The target is a TlpA disulfide reductase family protein from Paenibacillus: MQEGDKQYGVDGAREKPVILNFWASWCDPCQQEAPELNKLAMKYSKVLDVYGINVTSQDYKPNAERFVKKYMLTFPVLYDLKGQIFDKYNGAVFPTNVLIDKNGIISEIILGVLSAEELEKKIIALTGS

The starting binder is a nanobody, numbered sequentially along its chain: QVQLQESGGGTVQPGGSLKLSCSAAPEIPFDGYFMGWFRQAPGQEREFVAGIEWKFGFTYYADSVKGRFTISRDNAMNAVYLQMNSVKAEDTAVYYCAAKKRNINIFLAENYDYWGQGTQVTVSS

A model of the two together, with the target as the first chain:
Amino acid sequence: MQEGDKQYGVDGAREKPVILNFWASWCDPCQQEAPELNKLAMKYSKVLDVYGINVTSQDYKPNAERFVKKYMLTFPVLYDLKGQIFDKYNGAVFPTNVLIDKNGIISEIILGVLSAEELEKKIIALTGS
Amino acid sequence: QVQLQESGGGTVQPGGSLKLSCSAAPEIPFDGYFMGWFRQAPGQEREFVAGIEWKFGFTYYADSVKGRFTISRDNAMNAVYLQMNSVKAEDTAVYYCAAKKRNINIFLAENYDYWGQGTQVTVSS
């Protein structure tokens, strides 16, 4: 259970790559990215896991919950109340997307927003689709 | 490009109310900016008071002012307001309007790019 990325029990022996999406409710590019990430997470659900990680230490949890509801996010959302997970990945800029391959190895850390097209290219490369 | 100016400061008795305003120079829209109010008491660092994000108007408050202060904005007037109710002696400070566009921690004063000159609020009995 804790053989790969130990932040959320992601297993390095998993069959699927993972995207960890670090976001905050006040972040304009996070708001722009959310519906596109949601669509892509659904489209690639058989080959990719997406976890939305709210950096709650830099946010207001009720607003983060309204964000989740507003965009009807379908992927799991976790609340990093003390910001420890974000700090572990040297986070400072929103959004930050951490791409982890099926072996539990960080493939890329993306600082800031990507277009839907660019993000899909990254998912295809990550998953082998 | 962004020039901010606060107004509305003054002296108020404990329990009273005061409304602060922040406006920008004619060429500066608030579009895309997170707008915040900070305050600084003598010998203290600037501390976050309230903020409002651009797109949906979500509001953020320091715990010390929740329920007493309300931030709002008027996009037609390119203005941001801080309604201060039930004021206390510890609210005495210089109040600053600030703006930022970078997507980094909203609670830290060093992350804001544009600042007003400040307006004094004094709560005295």
């Amino acid at each position: 259970m804790q053989e790969g990325d130990k932040q959320y029990g992601v297993d390095g022996a998993r069959e699927k790559p993972v995207i960890l999406n670090f976001w905050a409710s006040w972040c304009d590019p996070c708001q722009q990215e959310a519906p596109e990430l949601n669509k892509l997470a659904m489209k690639y659900s058989k080959v990719l896991d997406v976890y939305g990680i709210n950096v709650t230490s830099q946010d207001y949890k009720p607003n983060a919950e309204r964000f989740v509801k507003k965009y009807m996010l379908t992927f799991p959302v976790l609340y990093d109340l003390k910001g420890q997970i974000f700090d572990k990945y040297n986070g400072a800029v929103f959004p930050t997307n951490v791409l982890i391959d099926k072996n539990g190895i960080i493939s890329e850390i993306i600082l800031g927003v990507l277009s839907a097209e660019e993000l899909e290219k990254k998912i295809i490369a990550l998953t082998g689709s | 490009q962004v020039q901010l100016q606060e107004s509305g400061g003054g002296t108020v008795q404990p329990g009273g109310s005061l409304k602060l305003s922040c406006s920008a120079a004619p060429e500066i829209p608030f579009d895309g900016y997170f707008m915040g109010w900070f305050r600084q008491a003598p010998g203290q660092e600037r501390e976050f008071v309230a903020g409002i994000e651009w797109k949906f108007g979500f509001t953020y408050y320091a715990d010390s002012v929740k329920g007493r202060f309300t931030i709002s904005r008027d996009n037609a007037m390119n203005a941001v307001y801080l309604q201060m109710n039930s004021v206390k002696a510890e609210d005495t400070a210089v109040y600053y309007c600030a703006a930022k566009k970078r997507n980094i921690n909203i609670f830290l004063a060093e992350n804001y790019d544009y600042w007003g000159q400040g307006t004094q609020v004094t709560v005295s009995s």

Every structure and binding effect described here comes from computation rather than measurement.

Would you expect K100L/I104V to loosen the nanobody's hold on the target?

Prediction: Yes, it loosens, so the starting design remains the reference, the best design so far. Both mutations lie in CDR3. Binder K100 only grazes target W26, and leucine there makes no lasting contact. V104 still rests against target V93, as I104 does, but with one carbon fewer. The contacts change too little to explain the loss or pin it on either mutation.

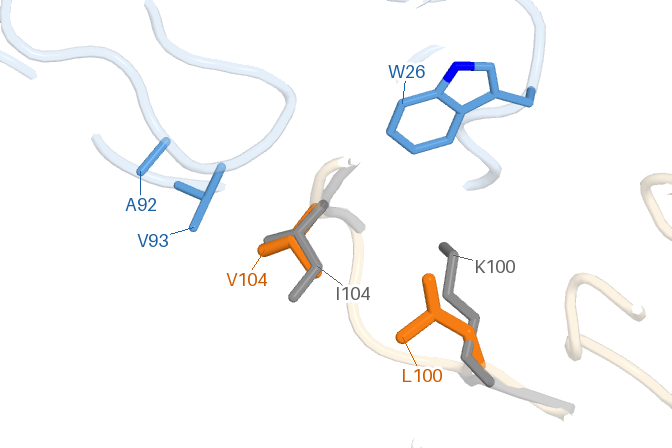
K100L/I104V near target W26, A92 and V93, with old side chains in gray, new ones in orange and target residues in blue. Dashes in these pictures mark polar contacts in a single prediction; a bond that most other predictions lack is treated as absent in the text.

What happens to binding in the E53D/K55V variant?

Prediction: It likely drops sharply, and no reliable bound arrangement emerges. In the reference, CDR2 residue E53 lies against target W26, while K55 forms a salt bridge with target D28 and touches Q31. Aspartate shortens the first side chain, and valine removes the positive charge of the second. Losing the salt bridge is a plausible cause, though the pair cannot be separated.

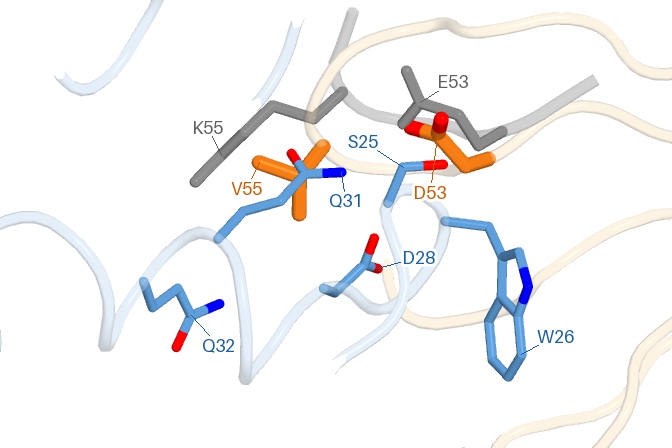
E53D/K55V with target W26, D28 and Q31.

Where does the N103T variant land relative to the reference?

Prediction: Far below it, with no dependable placement on the target. In CDR3, N103 nestles against target C27, P29 and F94, and its backbone hydrogen-bonds to the backbone of F94. Threonine is also small and polar, but it branches right next to the main chain, which may crowd this close approach.

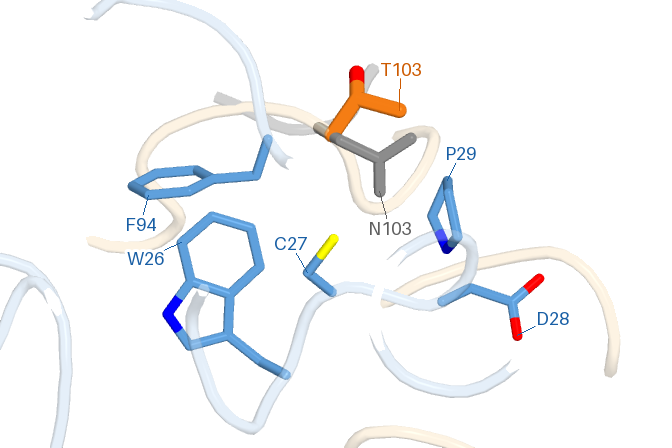
N103T beside target C27, P29 and F94.

Is Y60P/I104M a gain-of-affinity change?

Prediction: No, it greatly reduces affinity and leaves the binding mode uncertain. Binder Y60, in CDR2, hydrogen-bonds to target S25 and the W26 backbone while lying against target W26, Y60 and N63. Proline has neither the aromatic ring nor the hydroxyl, and it constrains the backbone. That seems the larger disruption, but methionine at 104 could also upset the contact with target V93.

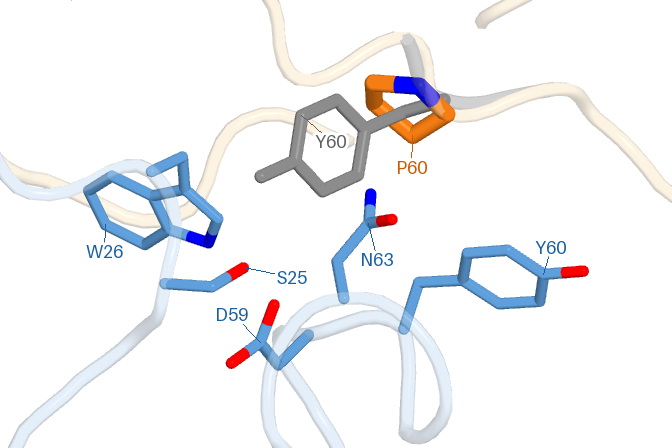
Y60P laid onto the reference pose, near target S25, W26, Y60 and N63.

Would you expect F56Q to weaken the binder's grip?

Prediction: No, it tightens it, and this candidate becomes the reference. F56 in CDR2 leans on target Q31, K70 and Y71. Glutamine gives up Q31 and Y71 but stays against K70 and adds a hydrogen bond to it, suggesting that a polar side chain suits this lysine better than a hydrophobic ring. Binder K55 also settles against target D28. The gain comes even though binder E53 now sits near the like charge of D28.

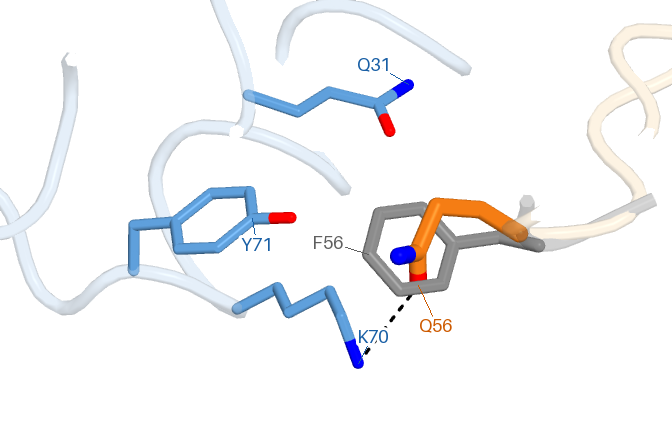
F56Q with target Q31, K70 and Y71.

How does binding respond in the G57E/F58Y variant?

Prediction: It likely goes up, and both CDR2 mutations join F56Q in the new reference. G57 has no stable contact, whereas E57 reaches target K70 to form a salt bridge and also makes a backbone hydrogen bond with target R66. At binder position 58, tyrosine keeps phenylalanine's contacts with target N63 and R66 and trades S25 for F67.

Binder E53 moves away from the charge of target D28 and eases off W26, while K55 loses its extra packing on D28. An acid facing this lysine- and arginine-bearing helix is an attractive explanation, but neither mutation is tested alone.

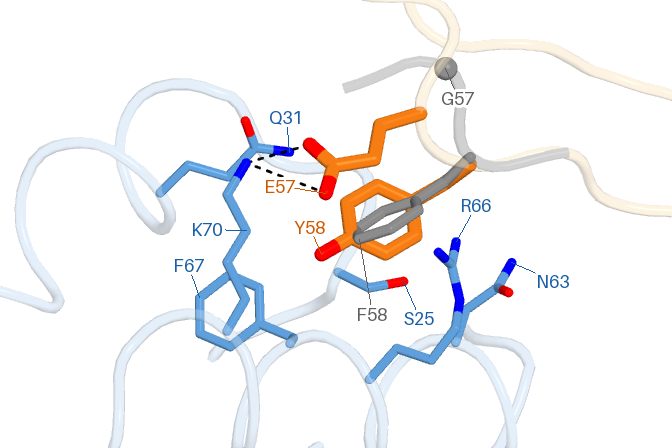
G57E/F58Y with target N63, R66, F67 and K70.

Where does Y60Q/N103Y stand against the reference?

Prediction: Far below it, without a trustworthy model of the complex. Glutamine at binder position 60 can hydrogen-bond, but lacks the ring that lies against target W26. Tyrosine at 103 brings a large ring to the spot where asparagine fits against target C27, P29 and F94. Either lost packing or new crowding could be responsible.

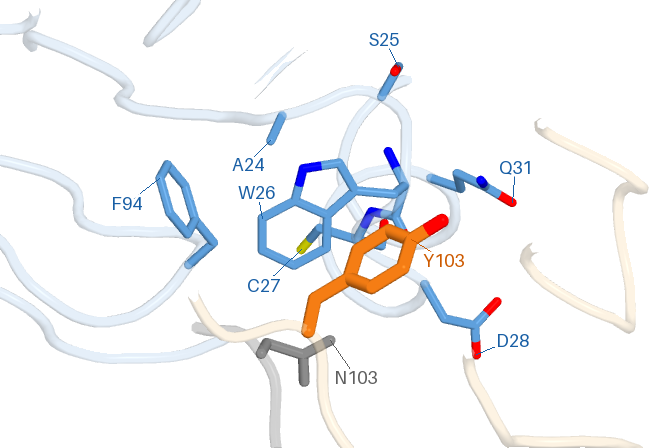
N103Y superimposed on the reference pose, near target W26, C27 and F94.

Does N103F/I106V bring a gain in affinity?

Prediction: No, affinity falls steeply, and the nanobody's position becomes unclear. Phenylalanine replaces the compact amide at 103 with a bulky ring, which may obstruct the backbone pairing with target F94. Further along CDR3, valine trims the I106 side chain that rests on target W26. The share of each is unknown.

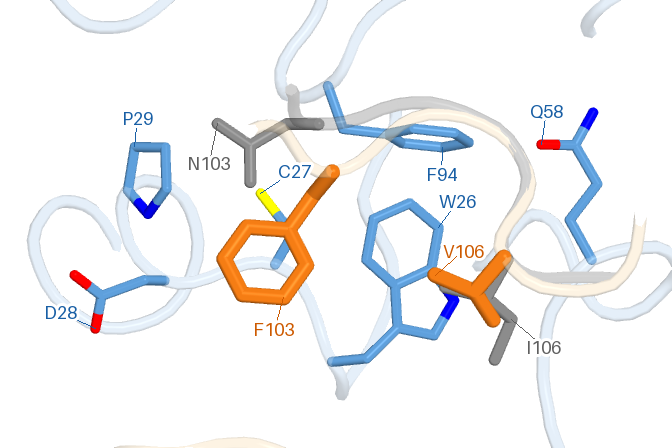
N103F/I106V laid onto the reference pose, with target W26, C27, P29 and F94.

Would you expect Y60W to loosen the binder's hold?

Prediction: Yes, it loosens greatly. Tryptophan still packs against target W26, Y60 and N63, touches S25 and finds a hydrogen bond to D59. However, tyrosine's hydrogen bonds to S25 and the W26 backbone disappear. Binder Y58 also loses target F67, and binder F107 loses target D59.

This single mutation suggests that an aromatic ring is not enough. The site appears to need tyrosine's particular shape and hydroxyl, and the larger ring may push nearby contacts apart.

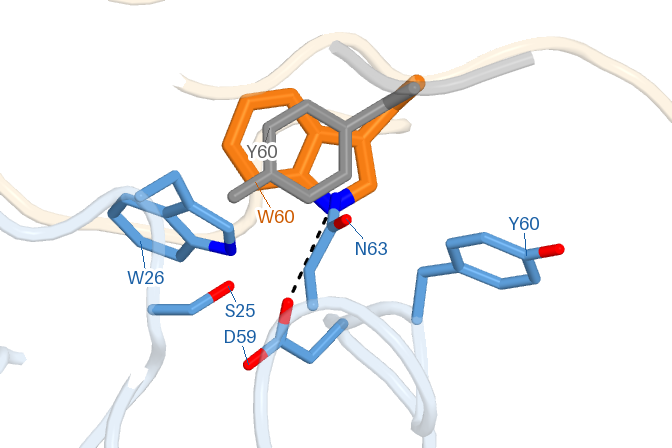
Y60W among target S25, W26, D59, Y60 and N63.

What becomes of binding in the Y60D/I104R variant?

Prediction: It likely falls a long way, with no convincing docked structure. Aspartate is probably too short to reach the hydrogen-bond partners of binder Y60, and offers target W26 no ring. Arginine at 104 puts a long, charged side chain where isoleucine meets the hydrophobic target V93. Both are plausible mismatches.

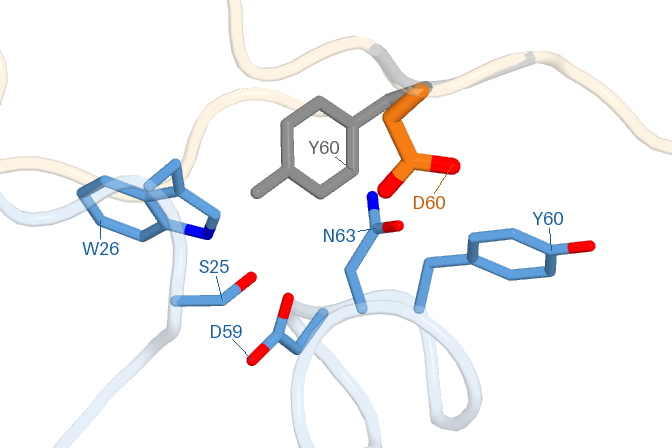
Y60D overlaid on the reference pose, near target S25, W26, D59 and N63.

Where does the N103S variant fall relative to the reference?

Prediction: Below it. Serine preserves the backbone hydrogen bond and the packing with target F94, but no longer reaches C27 or P29. Binder Y58 also slips off target F67. The loss is milder than in candidates carrying threonine, tyrosine or phenylalanine here. A small side chain without a branch next to the backbone seems to permit the pairing, while asparagine also fills the adjoining space.

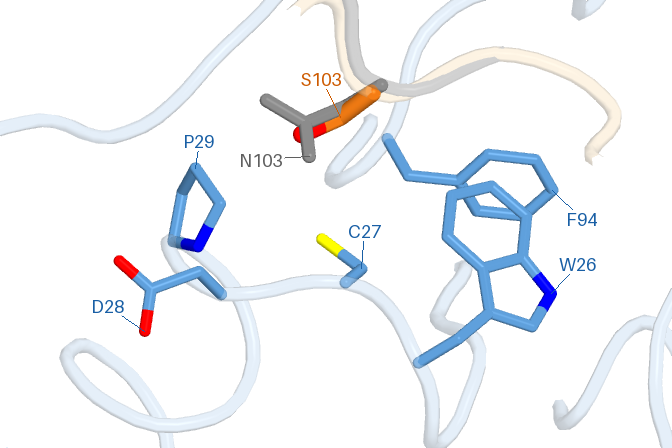
N103S beside target C27, P29 and F94.

Is E57I/N105Y an affinity-raising pair?

Prediction: No, it cuts affinity severely, and the bound orientation is unresolved. Isoleucine at 57 cannot form glutamate's salt bridge with target K70. In CDR3, tyrosine greatly enlarges N105, which sits against target Q58. Losing the salt bridge may contribute, but earlier designs dock with glycine at 57, so the new bulk at either position may matter too.

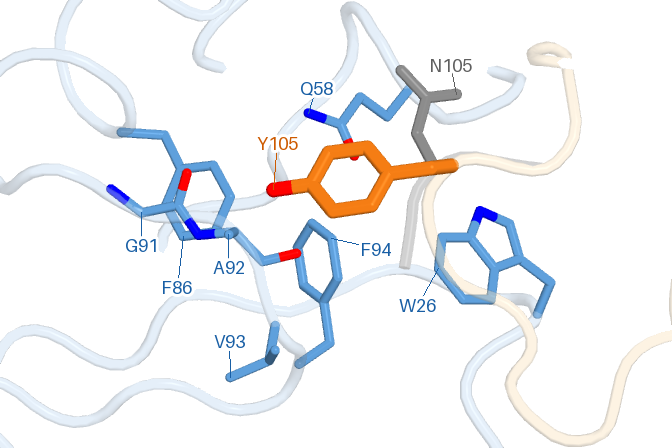
N105Y placed on the reference pose, near target W26, Q58, V93 and F94.

Would you expect I106P to slacken the hold on the target?

Prediction: Yes, by a wide margin, and the complex cannot be modelled with confidence. Binder I106 supplies a hydrophobic surface against target W26. Proline has less reach, lacks a backbone NH and restricts the chain, so it may reshape the stretch of CDR3 that carries the neighboring contacts.

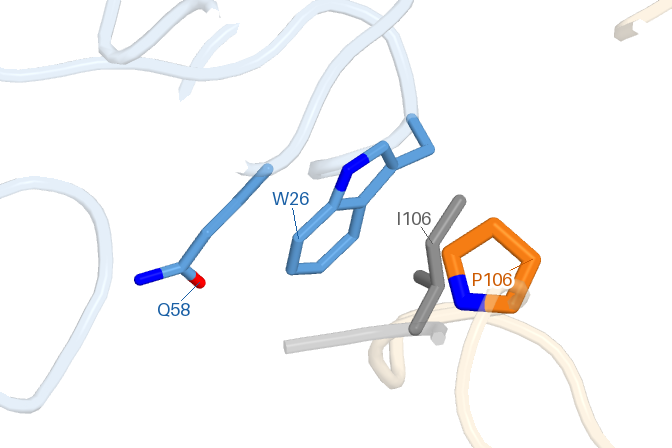
I106P with target W26 and Q58.

What happens to binding with Y58H/Y60V?

Prediction: It likely goes far down, leaving no well-defined binding mode. Histidine offers a smaller, more polar ring where binder Y58 lies along target N63, R66 and F67. Valine at 60 cannot make tyrosine's side-chain hydrogen bonds near target S25 and W26. Given the result for Y60W, changing position 60 might be enough, so this says little about histidine itself.

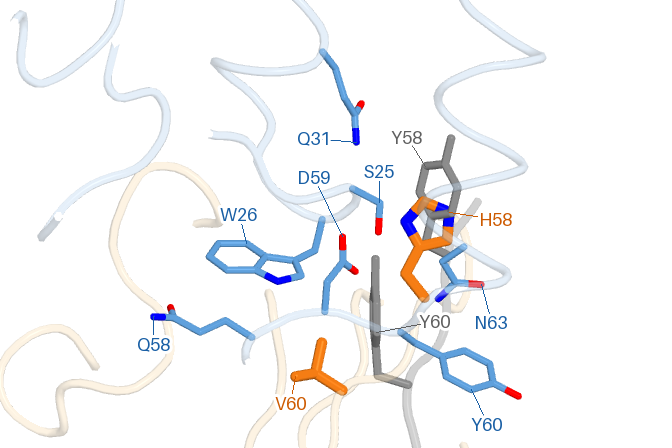
Y58H/Y60V with target S25, W26, Y60 and N63.

Where does E53T land in comparison with the reference?

Prediction: Far below it, and without a credible fit to the target. Binder E53 now only brushes target W26 and Q31, so its contacts do not explain such a loss. It may instead support the shape of CDR2 or help position K55, roles that the shorter, uncharged threonine might not fill.

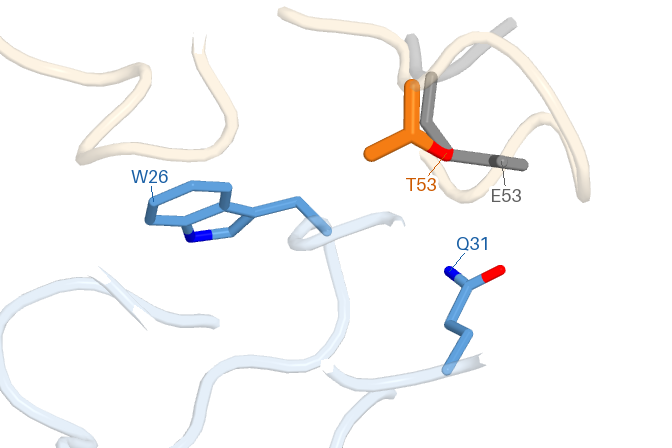
E53T laid onto the reference pose, near target W26 and Q31.

Is Y58E a gain-of-affinity mutation?

Prediction: No, it reduces affinity drastically, and the docking becomes unreliable. Glutamate might seem a natural partner for target R66, but binder Y58 spreads its ring across N63, R66 and F67. Both phenylalanine and tyrosine support a modelled interface here, suggesting that a broad aromatic surface matters more than opposite charge.

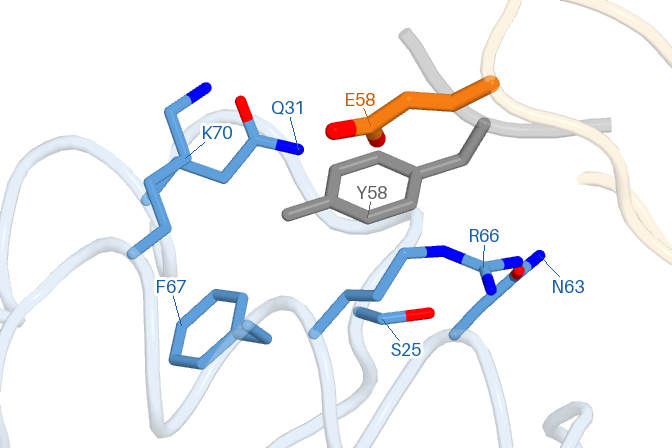
Y58E beside target N63, R66 and F67.

Would you expect I104V/I106P to loosen the nanobody's grip?

Prediction: Yes, it loosens greatly. P106 still touches target W26, but V104 leaves target V93 and only skims W26. Other contacts unravel too: binder N103 loses its backbone hydrogen bond with target F94, K55 loses its salt bridge with target D28, and F34 in CDR1 comes off target W26. Valine keeps its V93 contact in the first candidate, and I106P is damaging alone, so a proline-induced shift of the loop is the likelier cause.

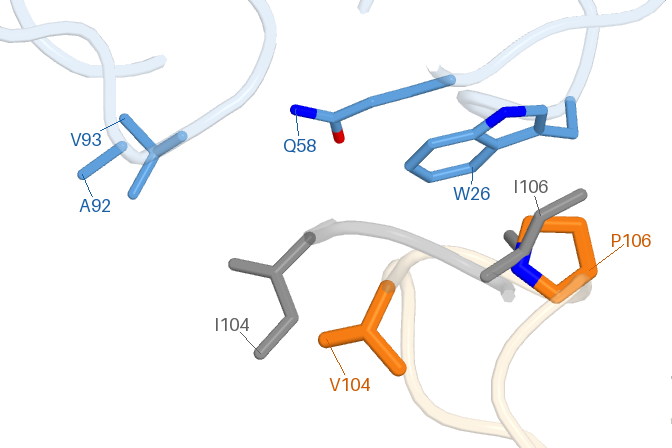
I104V/I106P with target W26, Q58 and V93.

Which design comes out best overall?

Prediction: The F56Q/G57E/F58Y nanobody, which is expected to bind far better than the starting design and has a confidently modelled interface. In this model, binder E57 engages target K70, and Q56 no longer has a steady contact of its own.

Its sequence is: QVQLQESGGGTVQPGGSLKLSCSAAPEIPFDGYFMGWFRQAPGQEREFVAGIEWKQEYTYYADSVKGRFTISRDNAMNAVYLQMNSVKAEDTAVYYCAAKKRNINIFLAENYDYWGQGTQVTVSS

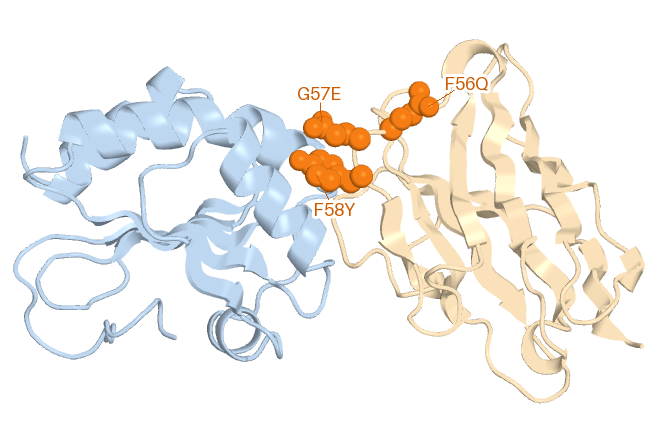
The final complex, with the target in pale blue, the binder in pale orange and the side chains that differ from the start as orange spheres.

What does this target want from a binder?

The predictions favor surrounding target W26 with binder F34, Y60 and I106. Position 60 appears to need tyrosine, for both its ring and its hydrogen bonds to target S25 and the W26 backbone. At 103 they favor asparagine, which fits against target C27 and P29 while its backbone pairs with F94. Binder I104, N105 and F107 extend the CDR3 contact over target V93, Q58 and D59.

In CDR2, the favored combination is a positive residue at 55 for target D28, a polar one at 56, an acid at 57 for target K70, and an aromatic ring at 58 against target N63, R66 and F67. The backbone hydrogen bond from binder T59 to target N63 persists, as does the contact of framework K66 with target Y60.

The predictions argue against replacing binder Y60, even with another aromatic, and against threonine, serine or large rings at 103, glutamate at 58 and proline at 106. They also favor keeping E53, despite how little it touches the target.